# Designing a minibinder for a Rhodococcus anti-sigma factor

The target is an anti-sigma factor from Rhodococcus.

Target sequence: MTRAITPEPNVDGDESAIELGVHADASQLSVTRAVAATLAAQEDFDIDSIADIRLAIDEACSRLIVRATPGARMVCRFVPSDTEIHVAVTTTTIDRAALDANGFGWHVLNALTDSVSTYQSEAADGVITTTIEFSKRKHGWDE

Starting binder sequence: MDEEIREALEEIDRLLEELERKFNGEEFEEELRRLREWREDVREMVRNGEDPEEVMVFARKIRDIIREFFEEAAREAEEEEERRR

This is the structural model for those sequences.
């Protein structure tokens, strides 16, 4: 297999990004997991890494759903590259307390992924948008 | 159901029951709910006929996460007691 030189991974806003928009509701988690697993398989992640990604997105979505505003949409953005997959989950939340950096969810995400972060923004009308993002690096198949 | 998958699910059940008993559930209600949802996810994967190897890997990861969570919660409880002495 011949690979082109890849100077850096693409960032948010890249046309290779895949977005899944669902209601911020637990009933949508099965579809979200299935999409994440399918994309990871398409990117040649191994079975162990696919399981990690499946759990990570489920945890990220669930944390946001608990605090989501009524009727909120939740957008899962997947950005694959040669070396990793970057995933960002975003919704509107009722407050900034949805993300406890010392909580169980943070520990799970850190254990399953290679990086995890979260950020929030507040619009002039007081609407809070919360994002949880993580990345999972690809492991060599020739090992 | 694959024997290894069944054993993993039984271990998950055992760990969850122990967590509820030792930590009263109130302190970790949200976490326990999540862990139970993951247990149901494994059963759903089996019902949907997903590849047994993938199901087994998934179930083992959930079990390992629950073990780590239990150990971390126990460690925090011990540290808090020491500070109060």
């Amino acid at each position: 297999m011949t690979r082109a030189i890849t100077p850096e991974p693409n960032v948010d806003g890249d046309e290779s990004a895949i977005e899944l928009g669902v209601h911020a509701d637990a009933s949508q988690l099965s579809v979200t997991r299935a999409v994440a697993a399918t994309l990871a398989a398409q990117e040649d992640f191994d079975i162990d890494s696919i399981a990690d990604i499946r759990l990570a997105i489920d945890e990220a979505c669930s944390r946001l759903i608990v605090r989501a505003t009524p009727g909120a949409r939740m957008v899962c953005r997947f950005v694959p590259s040669d070396t990793e997959i970057h995933v960002a989950v975003t919704t509107t939340t009722i407050d900034r307390a949805a993300l406890d950096a010392n909580g169980f969810g943070w520990h799970v995400l850190n254990a399953l992924t290679d990086s995890v972060s979260t950020y929030q923004s507040e619009a002039a009308d007081g609407v809070i948008t919360t994002t949880i993002e993580f990345s999972k690096r690809k492991h060599g198949w020739d090992e | 159901m694959d024997e290894e998958i069944r054993e993993a699910l039984e271990e998950i059940d055992r760990l969850l029951e122990e967590l509820e008993r030792k930590f009263n559930g109130e302190e970790f209600e949200e976490e326990l709910r999540r862990l139970r949802e993951w247990r149901e996810d494994v059963r759903e994967m089996v019902r949907n006929g997903e590849d047994p190897e993938e199901v087994m890997v998934f179930a083992r990861k959930i079990r390992d996460i629950i073990r780590e969570f239990f150990e971390e919660a126990a460690r925090e409880a011990e540290e808090e007691e020491e500070r109060r002495r």

All structures and binding effects described here are predicted by computation, not measured in a laboratory.

## Helices 2 and 3 of the binder

The first variant puts valine in place of Arg34, a helix 2 residue that forms a salt bridge with the target's Glu59 and rests against its Ser62. Predicted binding is essentially unchanged, so the starting sequence remains the working design. Valine gives up those contacts and reaches the target's Phe104 instead, a hydrophobic contact that may offset the lost charge pair.

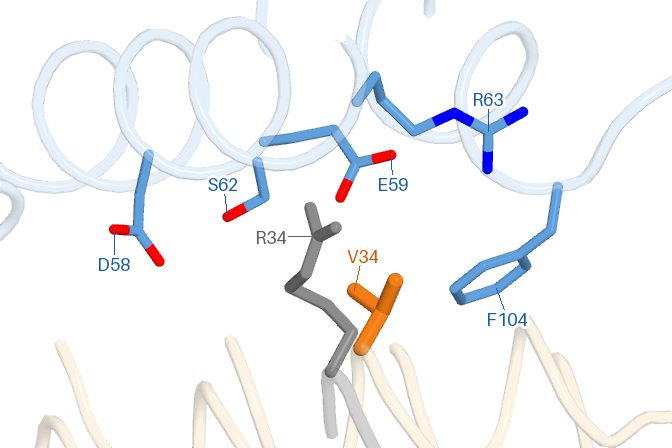
Valine in place of Arg34 near the target's Glu59, Ser62 and Phe104, with the old side chain gray, the new one orange and target residues blue. Each close-up shows one of several predicted models, with close polar atoms joined by dashes; the text goes by what most predictions agree on, which may be fewer bonds.

On helix 3, tyrosine goes in place of Phe69, which lies against the target's Phe104. This variant ranks level with the working design and is not kept. Tyrosine retains Phe104 and adds the target's His107, while the binder's Arg34 slips off the target's Ser62. The extra hydroxyl seems tolerated but brings no net benefit.

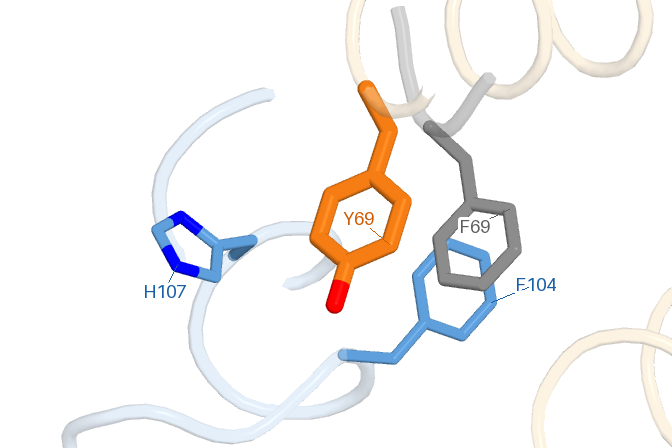
Tyrosine in place of Phe69, with the target's Phe104 and His107.

Next comes phenylalanine in place of Asp41 on helix 2. The aspartate makes a salt bridge with the target's Arg33, but also sits near the target's negatively charged Asp58. The mutation is predicted to strengthen binding and enters the working design. The ring lies against the target's Arg33 and Arg54, whose long side chains offer a good packing surface. That packing, plus relief from the repulsion with Asp58, probably outweighs the lost salt bridge.

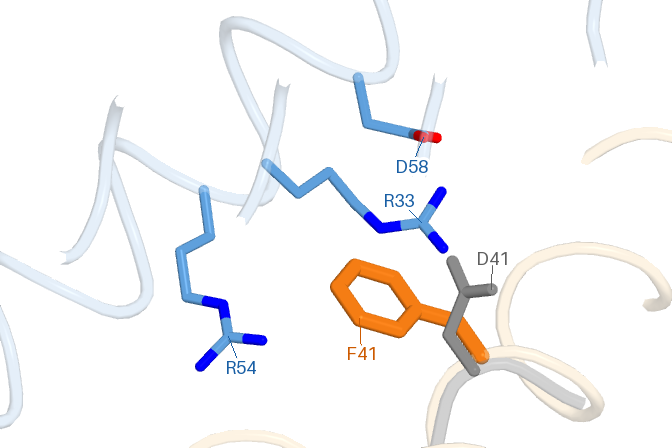
Phenylalanine in place of Asp41, with the target's Arg33, Arg54 and Asp58.

The next variant has leucine in place of Glu30, asparagine in place of Arg34 and glutamine in place of Glu44. In the working design, Glu30 grazes the target's Arg63, Arg34 pairs with its Asp58 and Glu59, and Glu44 pairs with its Arg33. The combination is predicted to weaken binding greatly and is dropped.

Leu30 meets the target's Arg63 and Val66, Asn34 hydrogen-bonds to its Ser62, and Gln44 finds no lasting partner. Elsewhere, the binder's Glu31 gains a salt bridge to Arg63, but its Glu50 loses one to the target's Arg54. The net loss of charge pairs is a plausible cause, though no single mutation can be blamed, and valine at 34 is tolerated in the starting design.

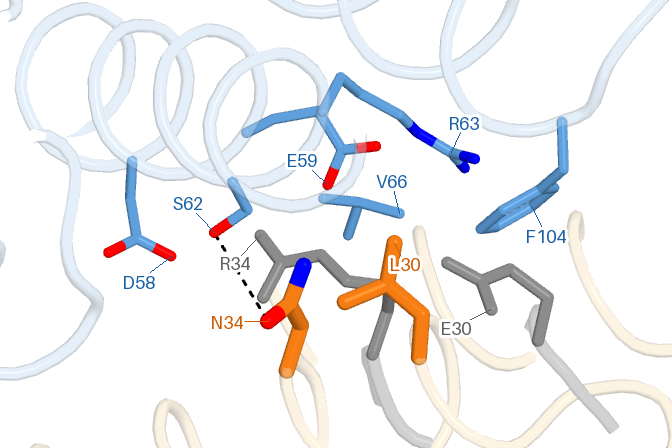
Asparagine in place of Arg34 and leucine in place of Glu30, with target residues including Asp58, Glu59, Ser62, Arg63 and Val66.

## Around the target's Arg54 and Asp52

Another variant has arginine in place of Met45, which leans on the target's Arg54 from helix 2. It ranks far lower and is discarded. The new arginine brings a positive charge up to Arg54, while the binder's Phe41 loses hold of that residue and its Ile62 comes off the target's Leu55. Repulsion likely unsettles the surrounding packing.

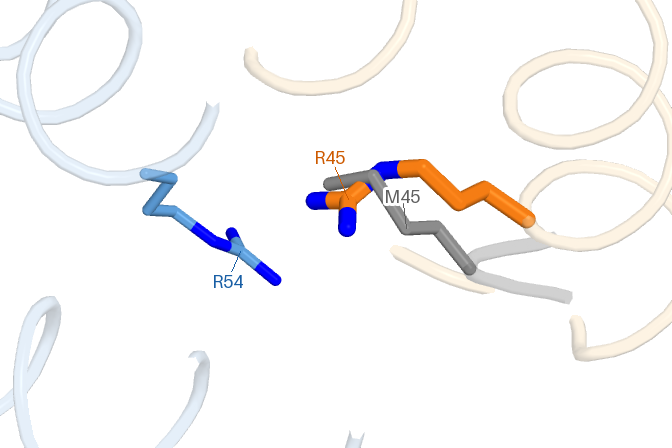
Arginine in place of Met45, with the target's Arg54.

Helix 3 then takes glutamate in place of Lys61. The lysine forms salt bridges with the target's Asp48 and Asp52, and also contacts its Ala51, Leu55 and Leu112. The charge reversal is predicted to destabilize the complex, so lysine stays. Glutamate still reaches both leucines but now faces Asp52 with the same charge, apparently turning attraction into repulsion.

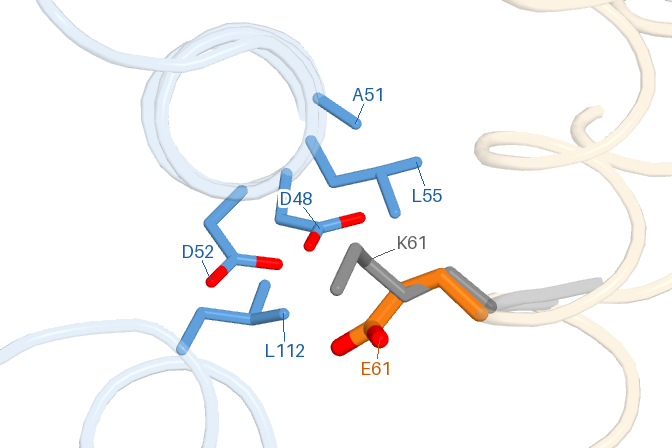
Glutamate in place of Lys61, with the target's Asp48, Ala51, Asp52, Leu55 and Leu112.

## Helix 3 and the target's hydrophobic surface

This variant combines serine in place of Glu54, leucine in place of Ile65 and tyrosine in place of Glu72. Glu54 rests on the target's Ile47, Ile65 only brushes its Leu55 and Leu112, and Glu72 has no consistent partner. Together they are predicted to boost binding, and all three join the working design.

Ser54 makes only light contact with Ile47, but Leu65 settles against the target's Val108 and Tyr72 against its Phe104. The binder's Arg34 and Glu68 gain hydrogen bonds to the target's Ser62 and His107, respectively, while its Glu31 and Leu35 draw away from Phe104. Better coverage of this hydrophobic patch by helix 3 may explain the gain, but the credit belongs to the set.

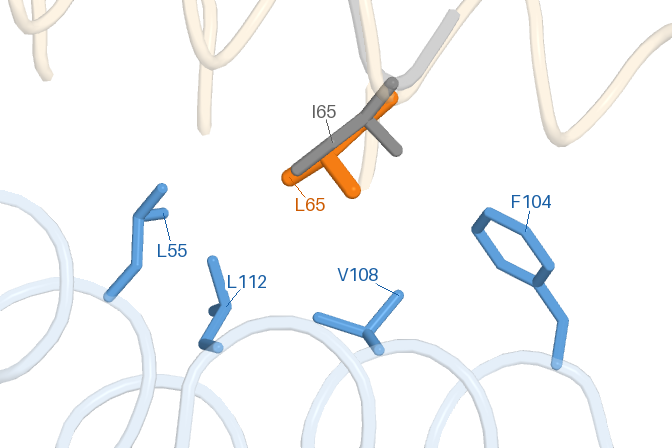
Leucine in place of Ile65, with the target's Leu55, Phe104, Val108 and Leu112.

On that background come leucine in place of Glu53, asparagine in place of Leu65 and alanine in place of Glu68. The outgoing residues contact the target's Ile47, Val108 and His107, respectively. This set is predicted to impair binding and is not retained. Leu53 keeps Ile47, but Asn65 merely skims the target's hydrophobic patch and Ala68 cannot make the hydrogen bond to His107. A polar amide on a nonpolar surface and the missing bond could both contribute.

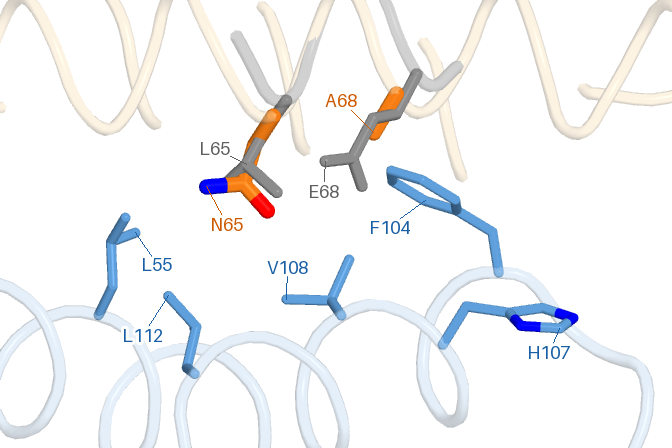
Asparagine in place of Leu65 and alanine in place of Glu68, with target residues including Phe104, His107 and Val108.

## The target's Phe104, Arg54 and Leu55

The following variant pairs glutamine in place of Glu31 with arginine in place of Met45. Glu31 has only a glancing contact with the target's Phe104, and Met45 lies along its Arg54. The pair is predicted to diminish binding, and neither is adopted here. Gln31 sits more firmly on Phe104, while Arg45 contacts Arg54 but again sets positive against positive. The binder's Glu44 also loses its salt bridge to the target's Arg33. Given its effect alone, Arg45 is the likelier cause.

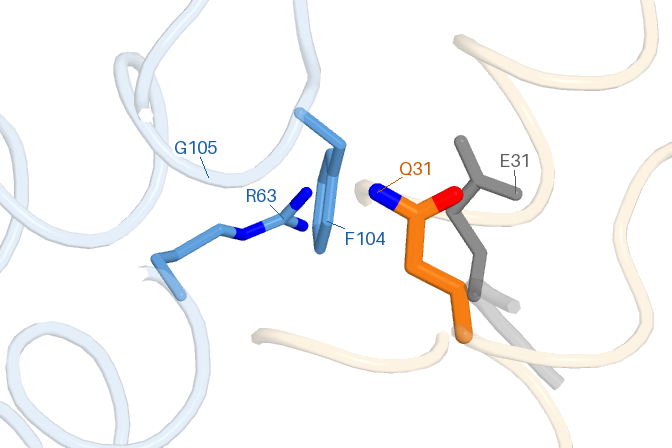
Glutamine in place of Glu31, with the target's Arg63, Phe104 and Gly105.

A single mutation puts valine in place of Ile62, a neighbor of the target's Leu55. Predicted binding holds steady, and the working design keeps isoleucine. Valine still reaches Leu55, so the extra carbon of isoleucine seems dispensable.

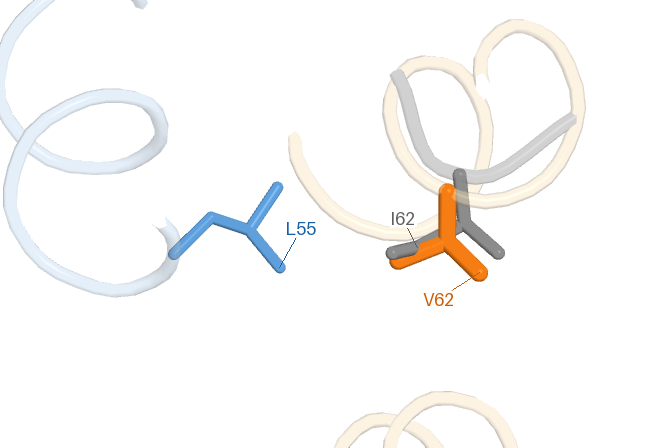
Valine in place of Ile62, with the target's Leu55.

Next are isoleucine in place of Glu53, glutamate in place of Lys61 and glutamine in place of Glu68. The original residues contact the target's Ile47, its Asp48 and Asp52, and its His107, respectively. The variant ranks lower and is set aside. Ile53 keeps its contact and Gln68 preserves the hydrogen bond, but Glu61 loses the salt bridges and confronts Asp52. As with the lone mutation, charge reversal is the probable reason, and a new hydrogen bond from the binder's Tyr72 to the backbone of the target's Asn102 does not make up for it.

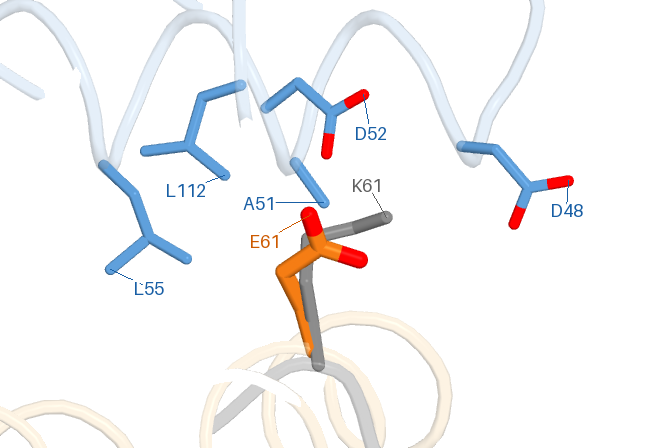
Glutamate in place of Lys61, with target residues including Asp48, Asp52 and Leu55.

The same position then receives tyrosine in place of Lys61, whose charged tip pairs with the target's Asp48 and Asp52 while its chain runs past Ala51 and Leu55. This is predicted to destabilize the complex severely and is rejected. The binder cannot be placed reliably on the target, so there are no new contacts to interpret. Tyrosine lacks the positive charge, and its bulky ring may also fit poorly where a flexible lysine lies.

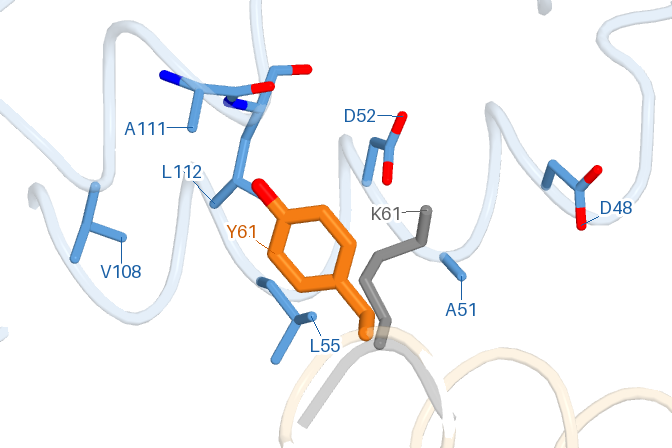
Tyrosine in place of Lys61, with target residues including Asp48, Asp52, Leu55 and Leu112.

Further along helix 3, a variant has proline in place of Phe69, one of the rings against the target's Phe104. It is predicted to weaken binding, so phenylalanine remains. Proline still touches Phe104, but the binder's Tyr72 loses that contact and its Glu68 no longer bonds to the target's His107. Proline cannot donate a backbone hydrogen bond and probably distorts the helix, displacing these neighbors.

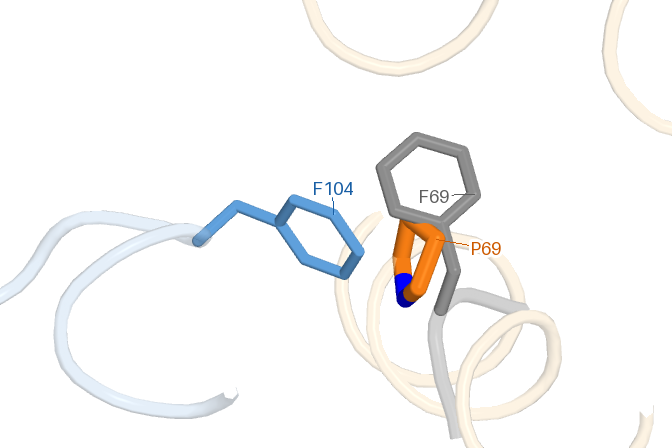
Proline in place of Phe69, with the target's Phe104.

Back on helix 2, leucine goes in place of Phe41, which spans the target's Arg33 and Arg54. The ranking hardly moves, and Phe41 stays. Leucine holds on to Arg33, while the binder's Phe58 picks up Arg54. An aromatic ring therefore seems optional: the advantage over aspartate may come mainly from having an uncharged, hydrophobic side chain here.

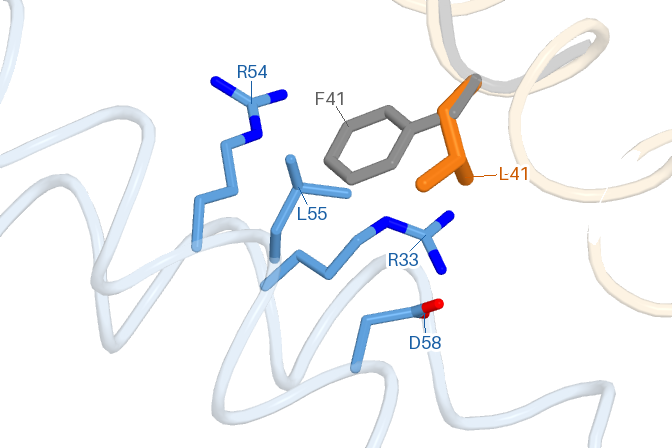
Leucine in place of Phe41, with the target's Arg33, Arg54, Leu55 and Asp58.

Another variant combines glutamine in place of Glu31, at the edge of the target's Phe104, with leucine in place of Phe58, which covers the target's Ala51 and Leu55. It is predicted to improve binding and becomes the working design.

Gln31 rests against Phe104 and hydrogen-bonds to the target's Arg63. Leu58 keeps both of the ring's partners, and the binder's Phe41 now reaches Leu55 too. A neutral amide may suit the edge of Phe104 better than a carboxylate, and the smaller leucine may leave room for Phe41. Neither mutation is tried alone, so their shares are unknown.

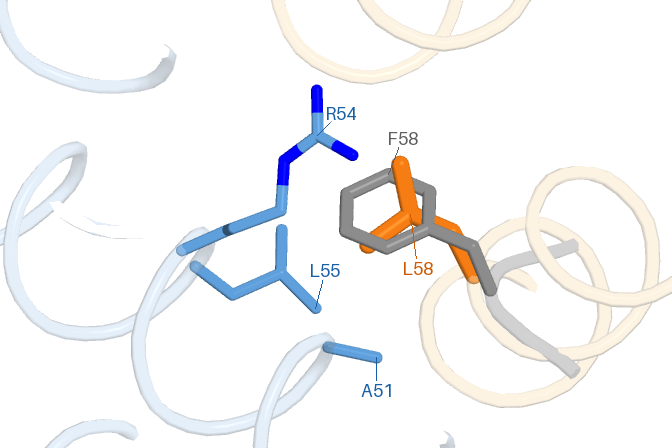
Leucine in place of Phe58, with the target's Ala51, Arg54 and Leu55.

## Helix 1 and the margins of the interface

Helix 1 takes alanine in place of Arg14, which makes no regular contact with the target. Predicted binding is unaffected, and the mutation is not kept. Alanine is also out of reach of the target, which probably explains the indifference.

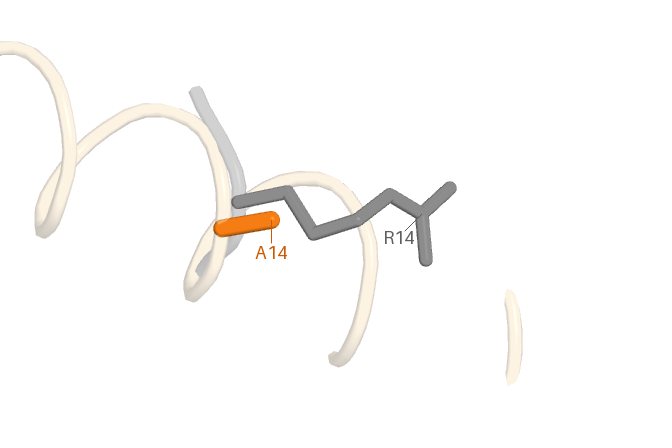
Alanine in place of Arg14, with no target residue near enough to show.

The next variant has phenylalanine in place of Leu35, glutamate in place of Arg43 and alanine in place of Asp51. Of the outgoing binder residues, only Asp51 meets the target, brushing Ile47 from a loop. The variant ranks about even, leaving the working design as it is. Phe35 reaches the target's Phe104, while Glu43 and Ala51 have no stable target partner. The binder's Trp38 and Ser54 lose the target's Val108 and Ile47, respectively, so gains and losses may cancel.

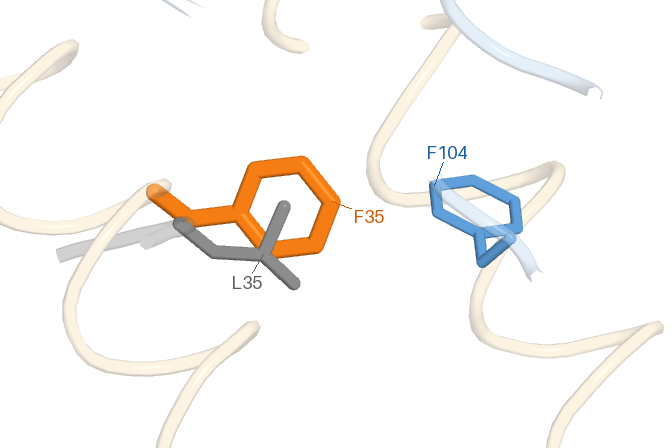
Phenylalanine in place of Leu35, with the target's Phe104.

Then comes lysine in place of Glu7, a helix 1 residue clear of the target. No real change in binding is predicted, and glutamate stays. Lysine finds no target partner either, so this charge reversal is presumably too remote to matter.

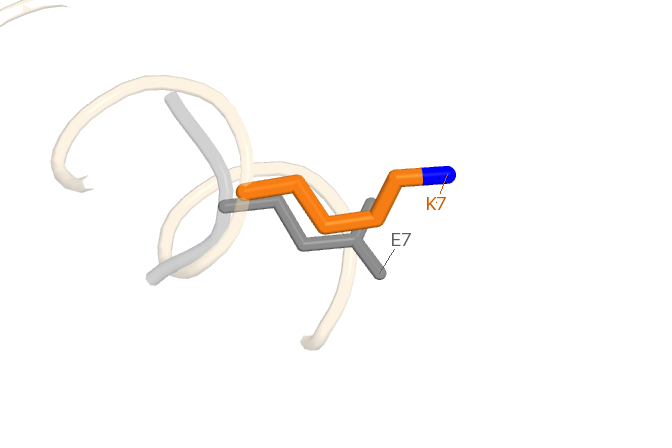
Lysine in place of Glu7, with no target residue near enough to show.

A further variant carries aspartate in place of Glu50, arginine in place of Glu68 and glutamine in place of Tyr72. Glu50 forms a salt bridge with the target's Arg54, Glu68 touches its Phe104 and hydrogen-bonds to its His107, and Tyr72 covers its Gly103 and Phe104. These mutations are predicted to impair binding and are dropped.

Asp50 and Gln72 lose steady contact with the target, and Arg68 only grazes its Ala111. The binder's Gln31 and Leu65 also let go of the target's Arg63 and Val108, respectively. Aspartate may be too short for the salt bridge, and glutamine offers no ring for packing, but these effects cannot be separated.

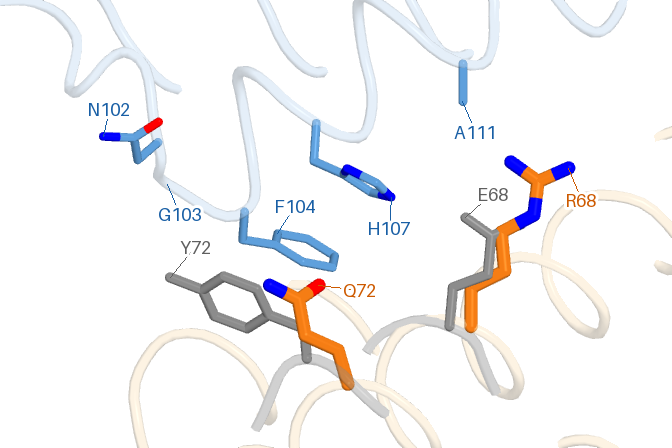
Glutamine in place of Tyr72 and arginine in place of Glu68, with target residues including Gly103, Phe104, His107 and Ala111.

## The whole interface

The best design overall carries Gln31, Phe41, Ser54, Leu58, Leu65 and Tyr72. It ranks far higher than the starting binder, and its interface is predicted with confidence.

Final binder sequence: MDEEIREALEEIDRLLEELERKFNGEEFEEQLRRLREWREFVREMVRNGEDPESVMVLARKIRDLIREFFEYAAREAEEEEERRR

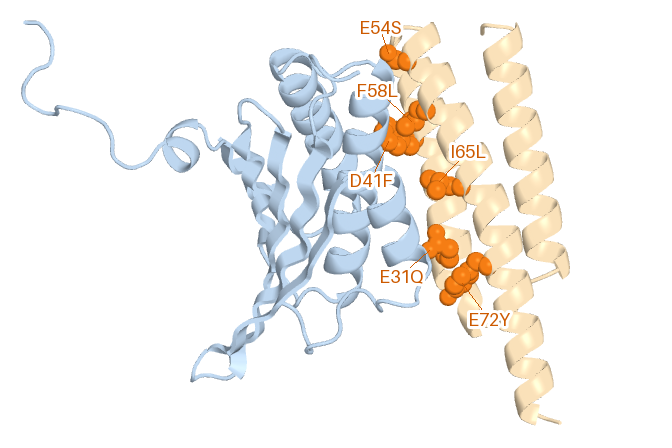
The final complex, with the target pale blue, the binder pale orange and side chains that differ from the start as orange spheres.

The predictions favor a binder that covers the target's hydrophobic surface with helices 2 and 3 and matches the charges around it. Binder positions 58, 62 and 65 suit aliphatic side chains against the target's Ala51, Leu55 and Val108. Rings at 69 and 72 meet the target's Phe104, with Gln31 alongside. Position 41 favors a hydrophobic residue, phenylalanine or leucine, by the target's Arg33. The binder's Trp38, on Leu55 and Val108, and Val57, on the target's Ile47, also contribute contacts, though neither is varied.

Among charged positions, the clearest preference is for lysine at 61, facing the target's Asp48 and Asp52. The favored design also keeps Glu44, Glu50 and Glu68 opposite the target's Arg33, Arg54 and His107, although the evidence for each comes from combined mutations. The helix 1 positions tried appear indifferent.

The predictions argue against glutamate or tyrosine at binder position 61, arginine in place of Met45 beside the target's Arg54, proline at 69 within helix 3, and stripping several salt bridges from helix 2 at once.